# Side-chain swaps in a minibinder against a small CPxCG-related zinc finger protein

The target is a small CPxCG-related zinc finger protein from Haladaptatus pallidirubidus.

Target sequence: MTCPDCGEERLSFVVPSELREDVPGEPISVLLCPHCLQLEPVEDPNTEFTDFTTLSDALPKDEDTAAAMALAAALLSSLALHRQHIDALLDRVEAAGVDPLLVLDRLADDPELEPNFDIESRRRQLLQLRE

Starting minibinder: NNYSEEILIMIMFQMLSNVMIKYINQAIKKLKDDEEALERLEAIRKEVKKTEDLEELKDLREKLIAILKKYGLEGVEPIKKAV

Predicted structure:
């Protein structure tokens, strides 16, 4: 399904049940643009499964950890609005032994990603909000 | 959580920045053969991505609107209404 922000094809993902409450709207599935990280909740539970680890080599190899990190990164487009959701997702990444700030640095350098927000700027703002 | 004035300003900043970058990226795709337009669009995209001040971003908004109109791109209302 075409991304409304950049025109690329979006990928369908099932949100791991443990993470559902940490995503705004508590969706079963999401459409996530692999180019710009546009995120849209979907109500259809029959969305074909795509592995979150395939979005970027920067993501953790554990699928649930990759899901939490990818969803948190996508929500950074509206960091101030979704700050509590992002914080919960990043807590899960940290609990898995992964430094989410290092992952964000790698995502910012991923040439396949061109978000409509500046990841480095949002990383700095995230640090300020999580103090 | 309380919504301090600082958080509300950050929300407005992020909303405006997002829509401005989106319109710049769309304009770059539409004007890919116009070297002067691309130079101006890439320059303002860099300024928008680096600014952290809402009032500076509002000044950049006016600059972006002028650039888009100069090169015949319409539909700037979402940029004007973002904040």
């Amino acid at each position: 399904m075409t991304c409304p922000d950049c025109g690329e094809e979006r990928l369908s993902f099932v949100v791991p049940s443990e993470l559902r409450e940490d995503v705004p709207g508590e969706p079963i599935s999401v459409l996530l643009c692999p180019h710009c990280l546009q995120l849209e909740p979907v109500e259809d539970p029959n969305t074909e499964f795509t592995d979150f680890t395939t979005l970027s080599d920067a993501l953790p190899k554990d699928e649930d950890t990759a899901a939490a990190m990818a969803l948190a990164a996508a929500l950074l487009s509206s960091l101030a609005l979704h700050r509590q959701h992002i914080d919960a997702l990043l807590d899960r990444v940290e609990a898995a032994g992964v430094d989410p700030l290092l992952v964000l640095d790698r995502l910012a350098d991923d040439p396949e990603l061109e978000p409509n927000f500046d990841i480095e700027s949002r990383r700095r703002q995230l640090l300020q909000l999580r103090e | 959580n309380n919504y301090s004035e600082e958080i509300l300003i950050m929300i407005m900043f992020q909303m405006l920045s997002n829509v401005m970058i989106k319109y710049i990226n769309q304009a770059i795709k539409k004007l890919k053969d116009d070297e002067e337009a691309l130079e101006r669009l890439e320059a303002i995209r860099k300024e928008v991505k680096k600014t952290e001040d809402l009032e500076e971003l509002k000044d950049l908004r006016e600059k972006l609107i002028a650039i888009l109109k100069k090169y015949g791109l319409e539909g700037v209302e979402p940029i004007k209404k973002a904040v």

All structures and effects on binding described here are computed predictions, not laboratory measurements.

## K22Q

Lys22, on the binder's first helix, lies against target Asp5 and forms a salt bridge with it. With glutamine there, the mutant ranks lower than the starting design, which remains the reference. Gln22 still touches Asp5, but a neutral amide cannot supply the charge pairing, the likely source of the loss.

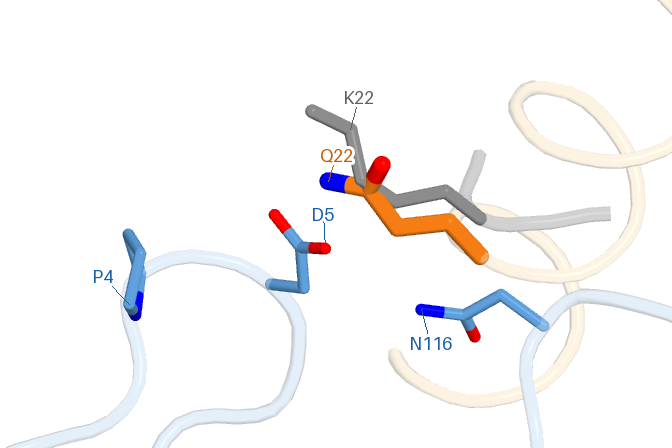
K22Q near target Pro4, Asp5 and Asn116, with the old side chain gray, the new one orange and target residues blue. These views use one predicted model apiece and draw its polar contacts as dashes; some don't hold up in repeat predictions, and the text doesn't count them.

## I7E and Q14E

Both swaps are on the first helix. Ile7 only grazes target Ala80, Arg83 and Leu129, while Gln14 hydrogen-bonds to Gln125 and the backbone of Leu79 and Ala80, and contacts Arg122. The modelled interaction gets much stronger, and this mutant becomes the reference.

Glu7 forms a salt bridge with target Arg83. Glu14 keeps the backbone bonds and nestles against Ser78, Leu79 and Ala80, plausibly because a carboxylate is a good acceptor for backbone NH groups. Binder Tyr3 and Lys49 also gain backbone bonds, so neither swap can be credited alone.

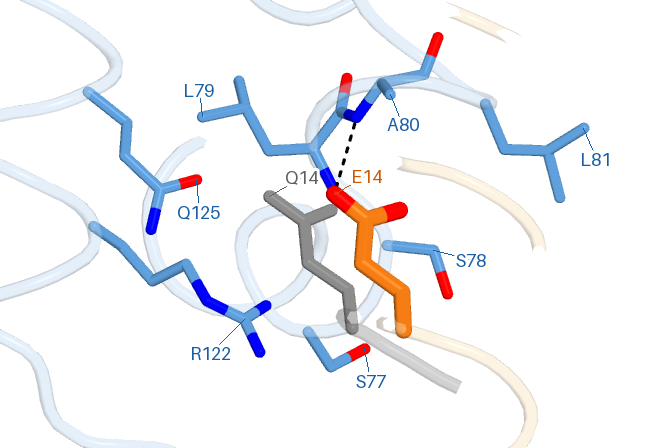
Q14E with target residues Ser77 through Leu81, Arg122 and Gln125.

## K29E

This swap reverses the charge of binder Lys29, which in the reference merely brushes target Gly7. It is predicted to be harmless but no improvement, and is not kept. Glu29 finds no lasting partner, and there was probably little to lose.

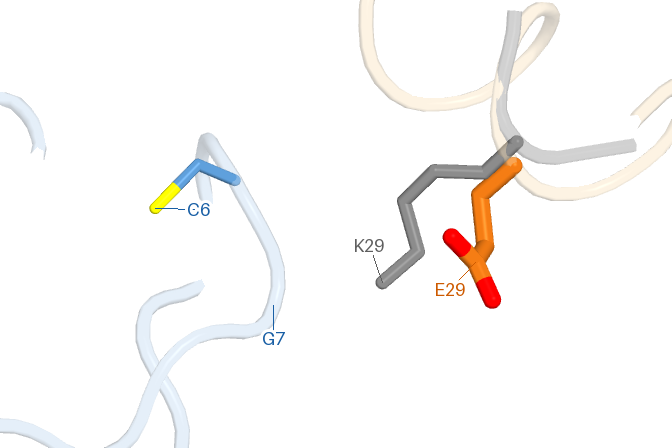
K29E beside target Cys6 and Gly7.

## E52D

Binder Glu52, in a loop, hydrogen-bonds to target Ser121 and pairs with Arg124. Shortening it to aspartate is disfavored by the calculation. Asp52 has the same charge but no steady target contact, suggesting that the extra methylene is needed for reach.

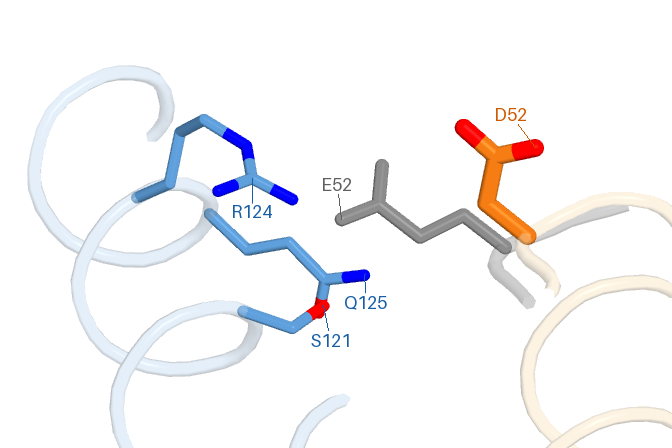
E52D with target Ser121, Arg124 and Gln125.

## I11L

Ile11, on the binder's first helix, rests against target Ala80 and Leu81. Its isomer leucine ranks lower. Leu11 touches the same pair, but binder Tyr3 loses its hold on Leu81. The different branching may disturb how the binder's N-terminal end sits.

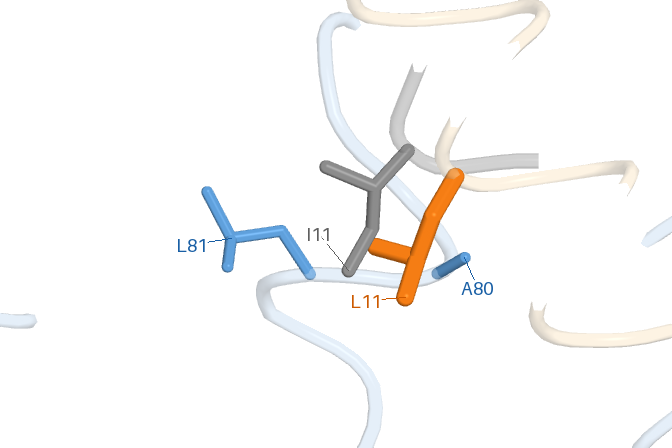
I11L against target Ala80 and Leu81.

## E7S and K22I

Binder Glu7, paired with target Arg83, becomes serine, and Lys22, now only skimming Asp5, becomes isoleucine. The mutant is strongly disfavored by the calculation. Ser7 just grazes Ala80, Ile22 scarcely meets Asp5, and binder Tyr3 again leaves Leu81. Removing two charges that complement the target may explain this, though their shares are unknown.

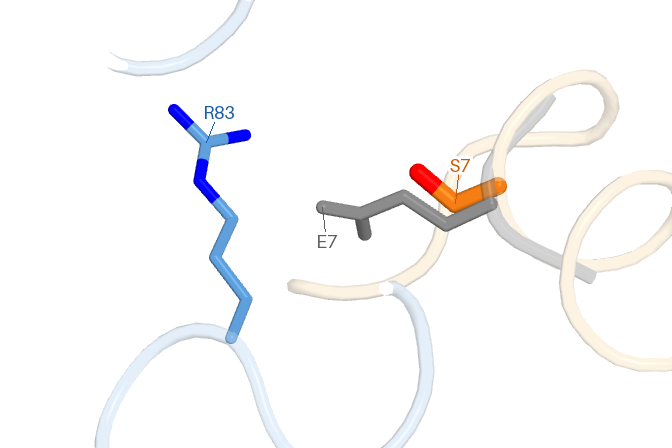
E7S near target Arg83.

## E14L and R45V

Leucine replaces binder Glu14, which bonds to the backbone of target Leu79 and Ala80. Valine replaces Arg45, a second-helix residue in faint contact with target Glu114, Pro115 and Asn116. The mutant ranks far lower and has no reliable docked arrangement. Leucine's side chain cannot hydrogen-bond, making position 14 the likelier culprit.

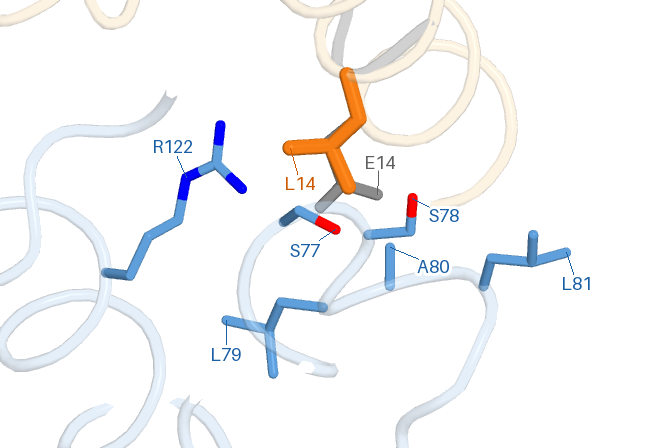
E14L, laid onto the earlier design's pose, with target Ser77 through Leu81 and Arg122.

## E14W and N18T

Glu14 gives up its place at target Ser78 to Ala80 to tryptophan, and binder Asn18, bonded to the backbone of target Ser77, becomes threonine. The pair is predicted to be very harmful, and the binder cannot be placed with confidence. A bulky indole may not fit here, and threonine may fall short of Ser77.

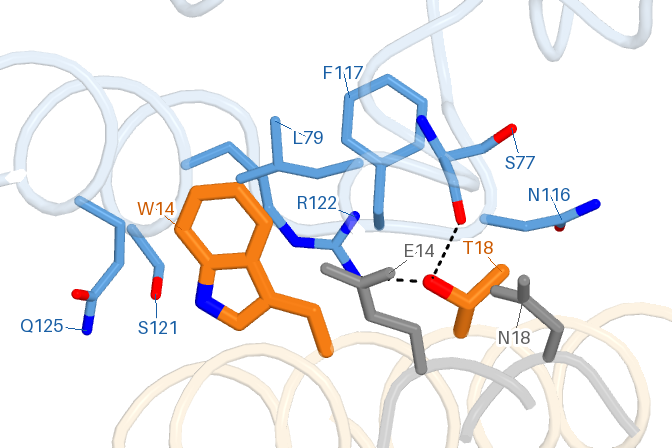
E14W and N18T with target residues including Ser77, Leu79, Phe117 and Arg122.

## R45Y and K49Y

Two second-helix residues become tyrosine: Arg45, at the fringe of the target's Glu114 to Asn116 loop, and Lys49, which bonds to the Pro115 backbone and touches Phe117. The modelled interaction gets much weaker. Tyr45 makes no stable contact, while Tyr49 lies against Phe117 and Asp118 without the backbone bond. Trading flexible cations for rings may suit this acidic loop poorly.

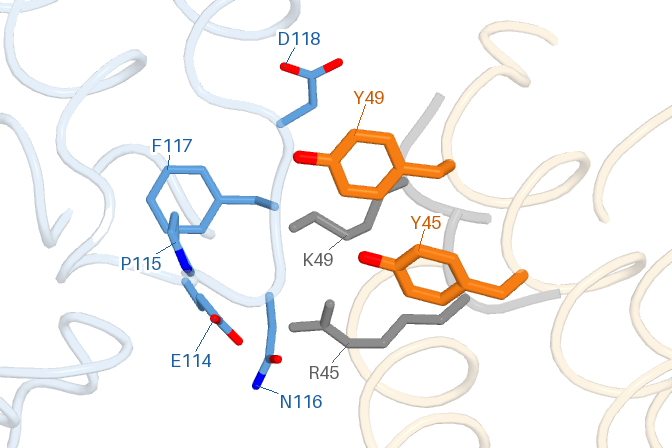
K49Y and R45Y beside target Glu114 through Asp118.

## E14Q and K29R

Binder Glu14, bonded to the target's Leu79 and Ala80 backbone, returns to glutamine, and Lys29, grazing Gly7, becomes arginine. The mutant ranks lower.

The pose shifts. Gln14 keeps the backbone bonds but leans toward target Arg122 and Gln125, and Arg29 reaches Asp5 and Cys6. Binder Lys22 regains its salt bridge, while Lys49 and Glu52 lose hydrogen bonds. This fits a preference for glutamate at 14, without proving it.

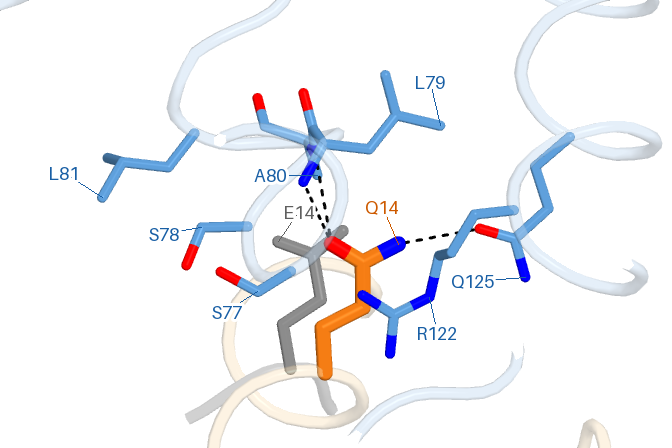
E14Q with target Ser77 through Leu81, Arg122 and Gln125.

## I11K

Lysine takes the place of binder Ile11 against target Ala80 and Leu81. The swap is predicted to be very harmful. Lys11 touches only Ala80, binder Tyr3 loses Leu81, and Lys49 loses Phe117. A positive charge is probably unwelcome on this nonpolar patch.

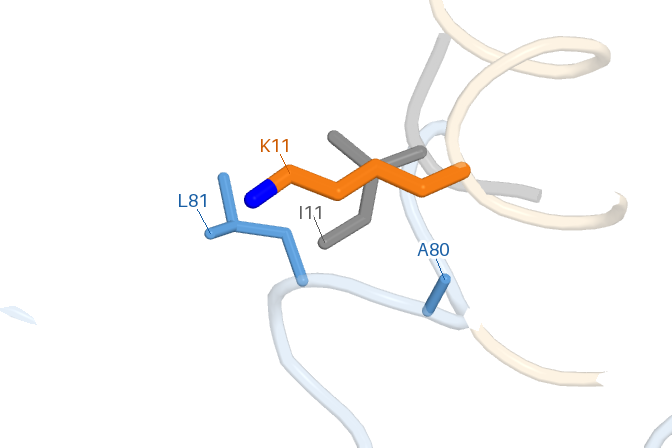
I11K at target Ala80 and Leu81.

## N18Y

Binder Asn18, hydrogen-bonded to the backbone of target Ser77, becomes tyrosine. The calculation favors this mutant, which is the new reference.

Tyr18 hydrogen-bonds to target Asp5 and lies against Asp5, Ser77, Asn116 and Phe117, so its ring appears to bridge target segments far apart in sequence. The pose shifts, restoring the salt bridge from binder Lys22 to Asp5. Glu7 loses Arg83, and Lys49 loses Pro115 and Phe117, so those contacts seem dispensable in this arrangement.

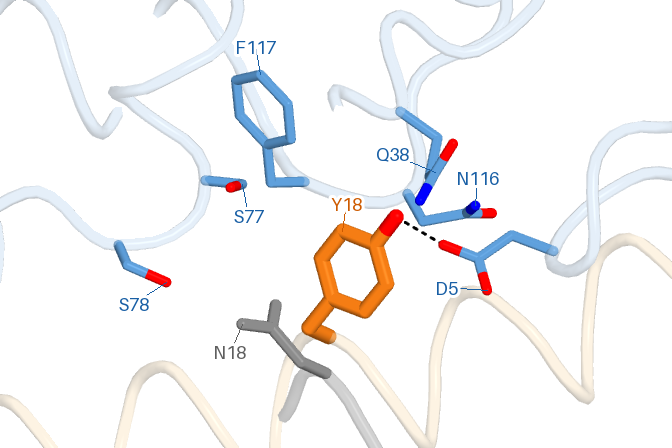
N18Y among target Asp5, Gln38, Ser77, Ser78, Asn116 and Phe117.

## I21W and K29R

Binder Ile21, a first-helix residue touching target Asn116, becomes tryptophan. Lys29, now bonded to the Cys6 backbone and paired with Glu8, becomes arginine. The mutant ranks about level, so the reference stays. Trp21 extends to Phe117 and Asp118, while Arg29 only leans on Cys6. Gains and losses may cancel, or neither may matter much.

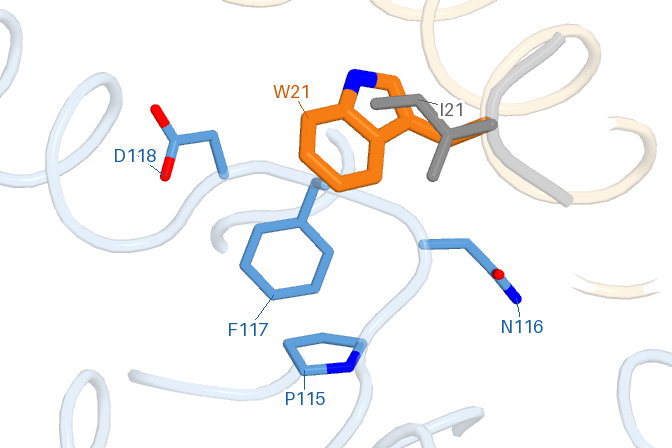
I21W beside target Pro115 through Asp118.

## N25Q and K29Y

Glutamine replaces binder Asn25, hydrogen-bonded to target Asn116, and tyrosine replaces Lys29, which engages Cys6 and Glu8. The modelled interaction gets much weaker. Gln25 bonds to the Asp5 backbone instead, Tyr29 has no steady partner, and in the shifted pose binder Tyr18 loses Ser77 and Asn116. Since other swaps at 29 have been tolerated, the longer amide at 25 is the likelier cause.

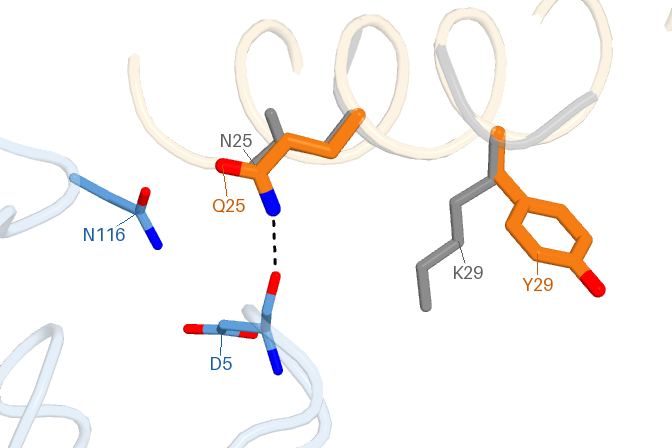
N25Q and K29Y, with the old binder laid onto the new pose, near target Asp5 and Asn116.

## K22N

Binder Lys22, which pairs with target Asp5 and touches Asn116, becomes asparagine. This mutant ranks lower. Asn22 hydrogen-bonds to Asp5, but the salt bridge is gone and binder Tyr18 loses Phe117. As with glutamine, an amide seems an inadequate substitute for the charge.

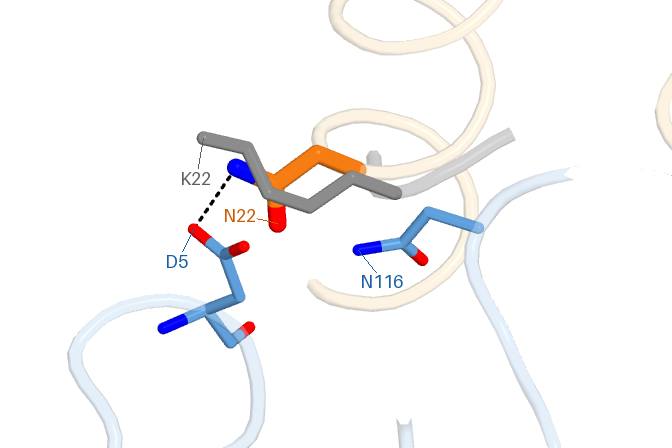
K22N with target Asp5 and Asn116.

## I11Q and K29P

Binder Ile11, against target Ala80 and Leu81, becomes glutamine, and Lys29, at Cys6 and Glu8, becomes proline. Together they are predicted to be harmless, without a gain, and neither is carried forward. Pro29 makes no lasting contact, suggesting again that this position contributes little. Gln11 keeps both neighbors and, unlike leucine or lysine in the earlier reference, leaves binder Tyr3 in place. That may matter more than hydrophobicity.

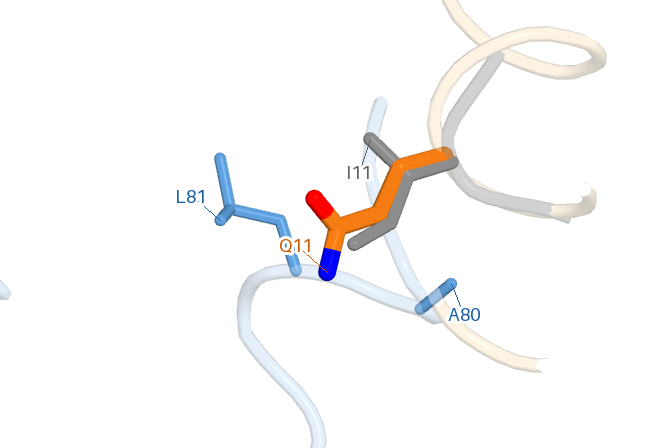
I11Q against target Ala80 and Leu81.

## Y3I and E14D

Isoleucine replaces Tyr3, which reaches from the binder's N-terminal loop to touch target Leu81 and bond to its backbone. Aspartate replaces Glu14 at Ser78 to Ala80. The calculation strongly disfavors the pair. Ile3 has no steady contact. Asp14 keeps the backbone bonds and pairs with Arg122, but no longer fits snugly against Ser78 to Ala80. Either loss could be responsible.

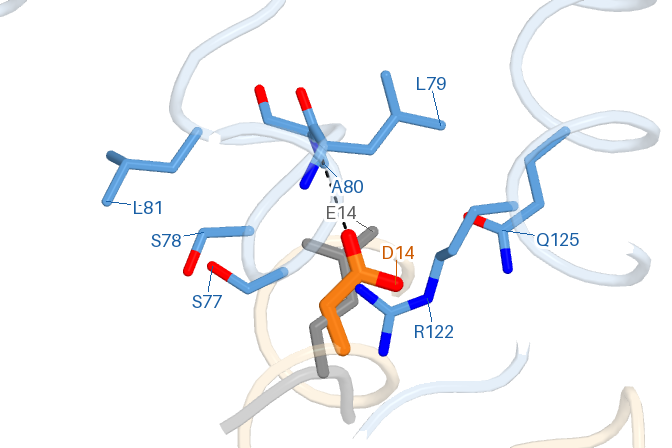
E14D with target Ser77 through Leu81, Arg122 and Gln125.

## E47K and K49N

On the binder's second helix, Glu47, which has no regular target contact, becomes lysine, and Lys49, now against target Asp118, becomes asparagine. The mutant ranks higher and takes over as the reference. Lys47 also stays clear of the target, and Asn49 still touches Asp118, so the contacts do not explain the gain.

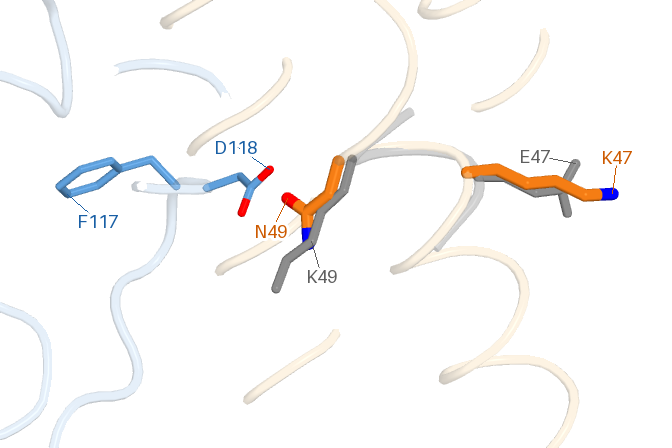
K49N and E47K, with target Phe117 and Asp118.

## E14F and E52K

Binder Glu14, bonded to the backbone of target Leu79 and Ala80, becomes phenylalanine, and Glu52, paired with target Arg124, becomes lysine. The mutant ranks far lower, with no trustworthy pose. Both swaps are suspect: phenylalanine cannot make the backbone bonds, and lysine would face a like charge.

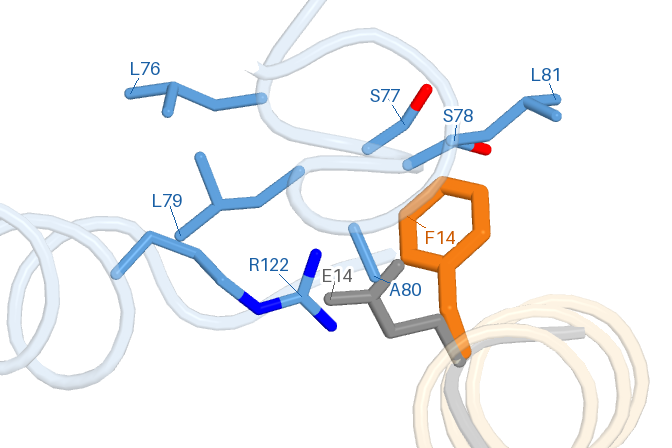
E14F, laid onto the earlier design's pose, with target Leu76 through Leu81 and Arg122.

## The resulting design

The best design carries I7E, Q14E, N18Y, E47K and K49N. It ranks far higher than the start, and its interface is predicted with confidence.

Final sequence: NNYSEEELIMIMFEMLSYVMIKYINQAIKKLKDDEEALERLEAIRKKVNKTEDLEELKDLREKLIAILKKYGLEGVEPIKKAV

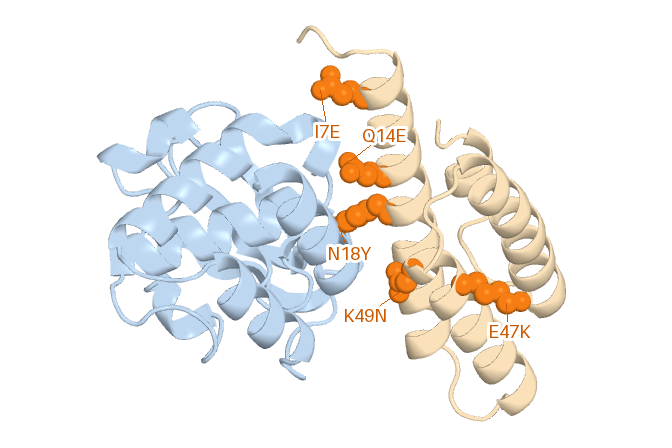
The final complex, with the target pale blue, the binder pale orange and side chains that differ from the start as orange spheres.

## What this target wants

The predictions favor a first helix anchored by Glu14, bonding to the backbone of target Leu79 and Ala80, and Tyr18, spanning target Asp5, Ser77, Asn116 and Phe117. On one side, binder Tyr3 holds target Leu81, accompanied by isoleucine, or possibly glutamine, at 11. On the other, they favor a positive charge at 22 for target Asp5 and, less certainly, a short amide at 25 for Asn116. Position 52 does better with glutamate's reach toward target Arg124. Binder Arg45 pairs with Glu114 and Asn49 meets Asp118 in the final model, though neither is tested alone. Position 29 appears permissive.

The predictions argue against leucine or lysine at 11, neutral amides at 22, aspartate at 52, and tyrosines at 45 and 49 together. Every mutant with a hydrophobic or aromatic residue at 14 loses a dependable pose, although each also carries a second swap.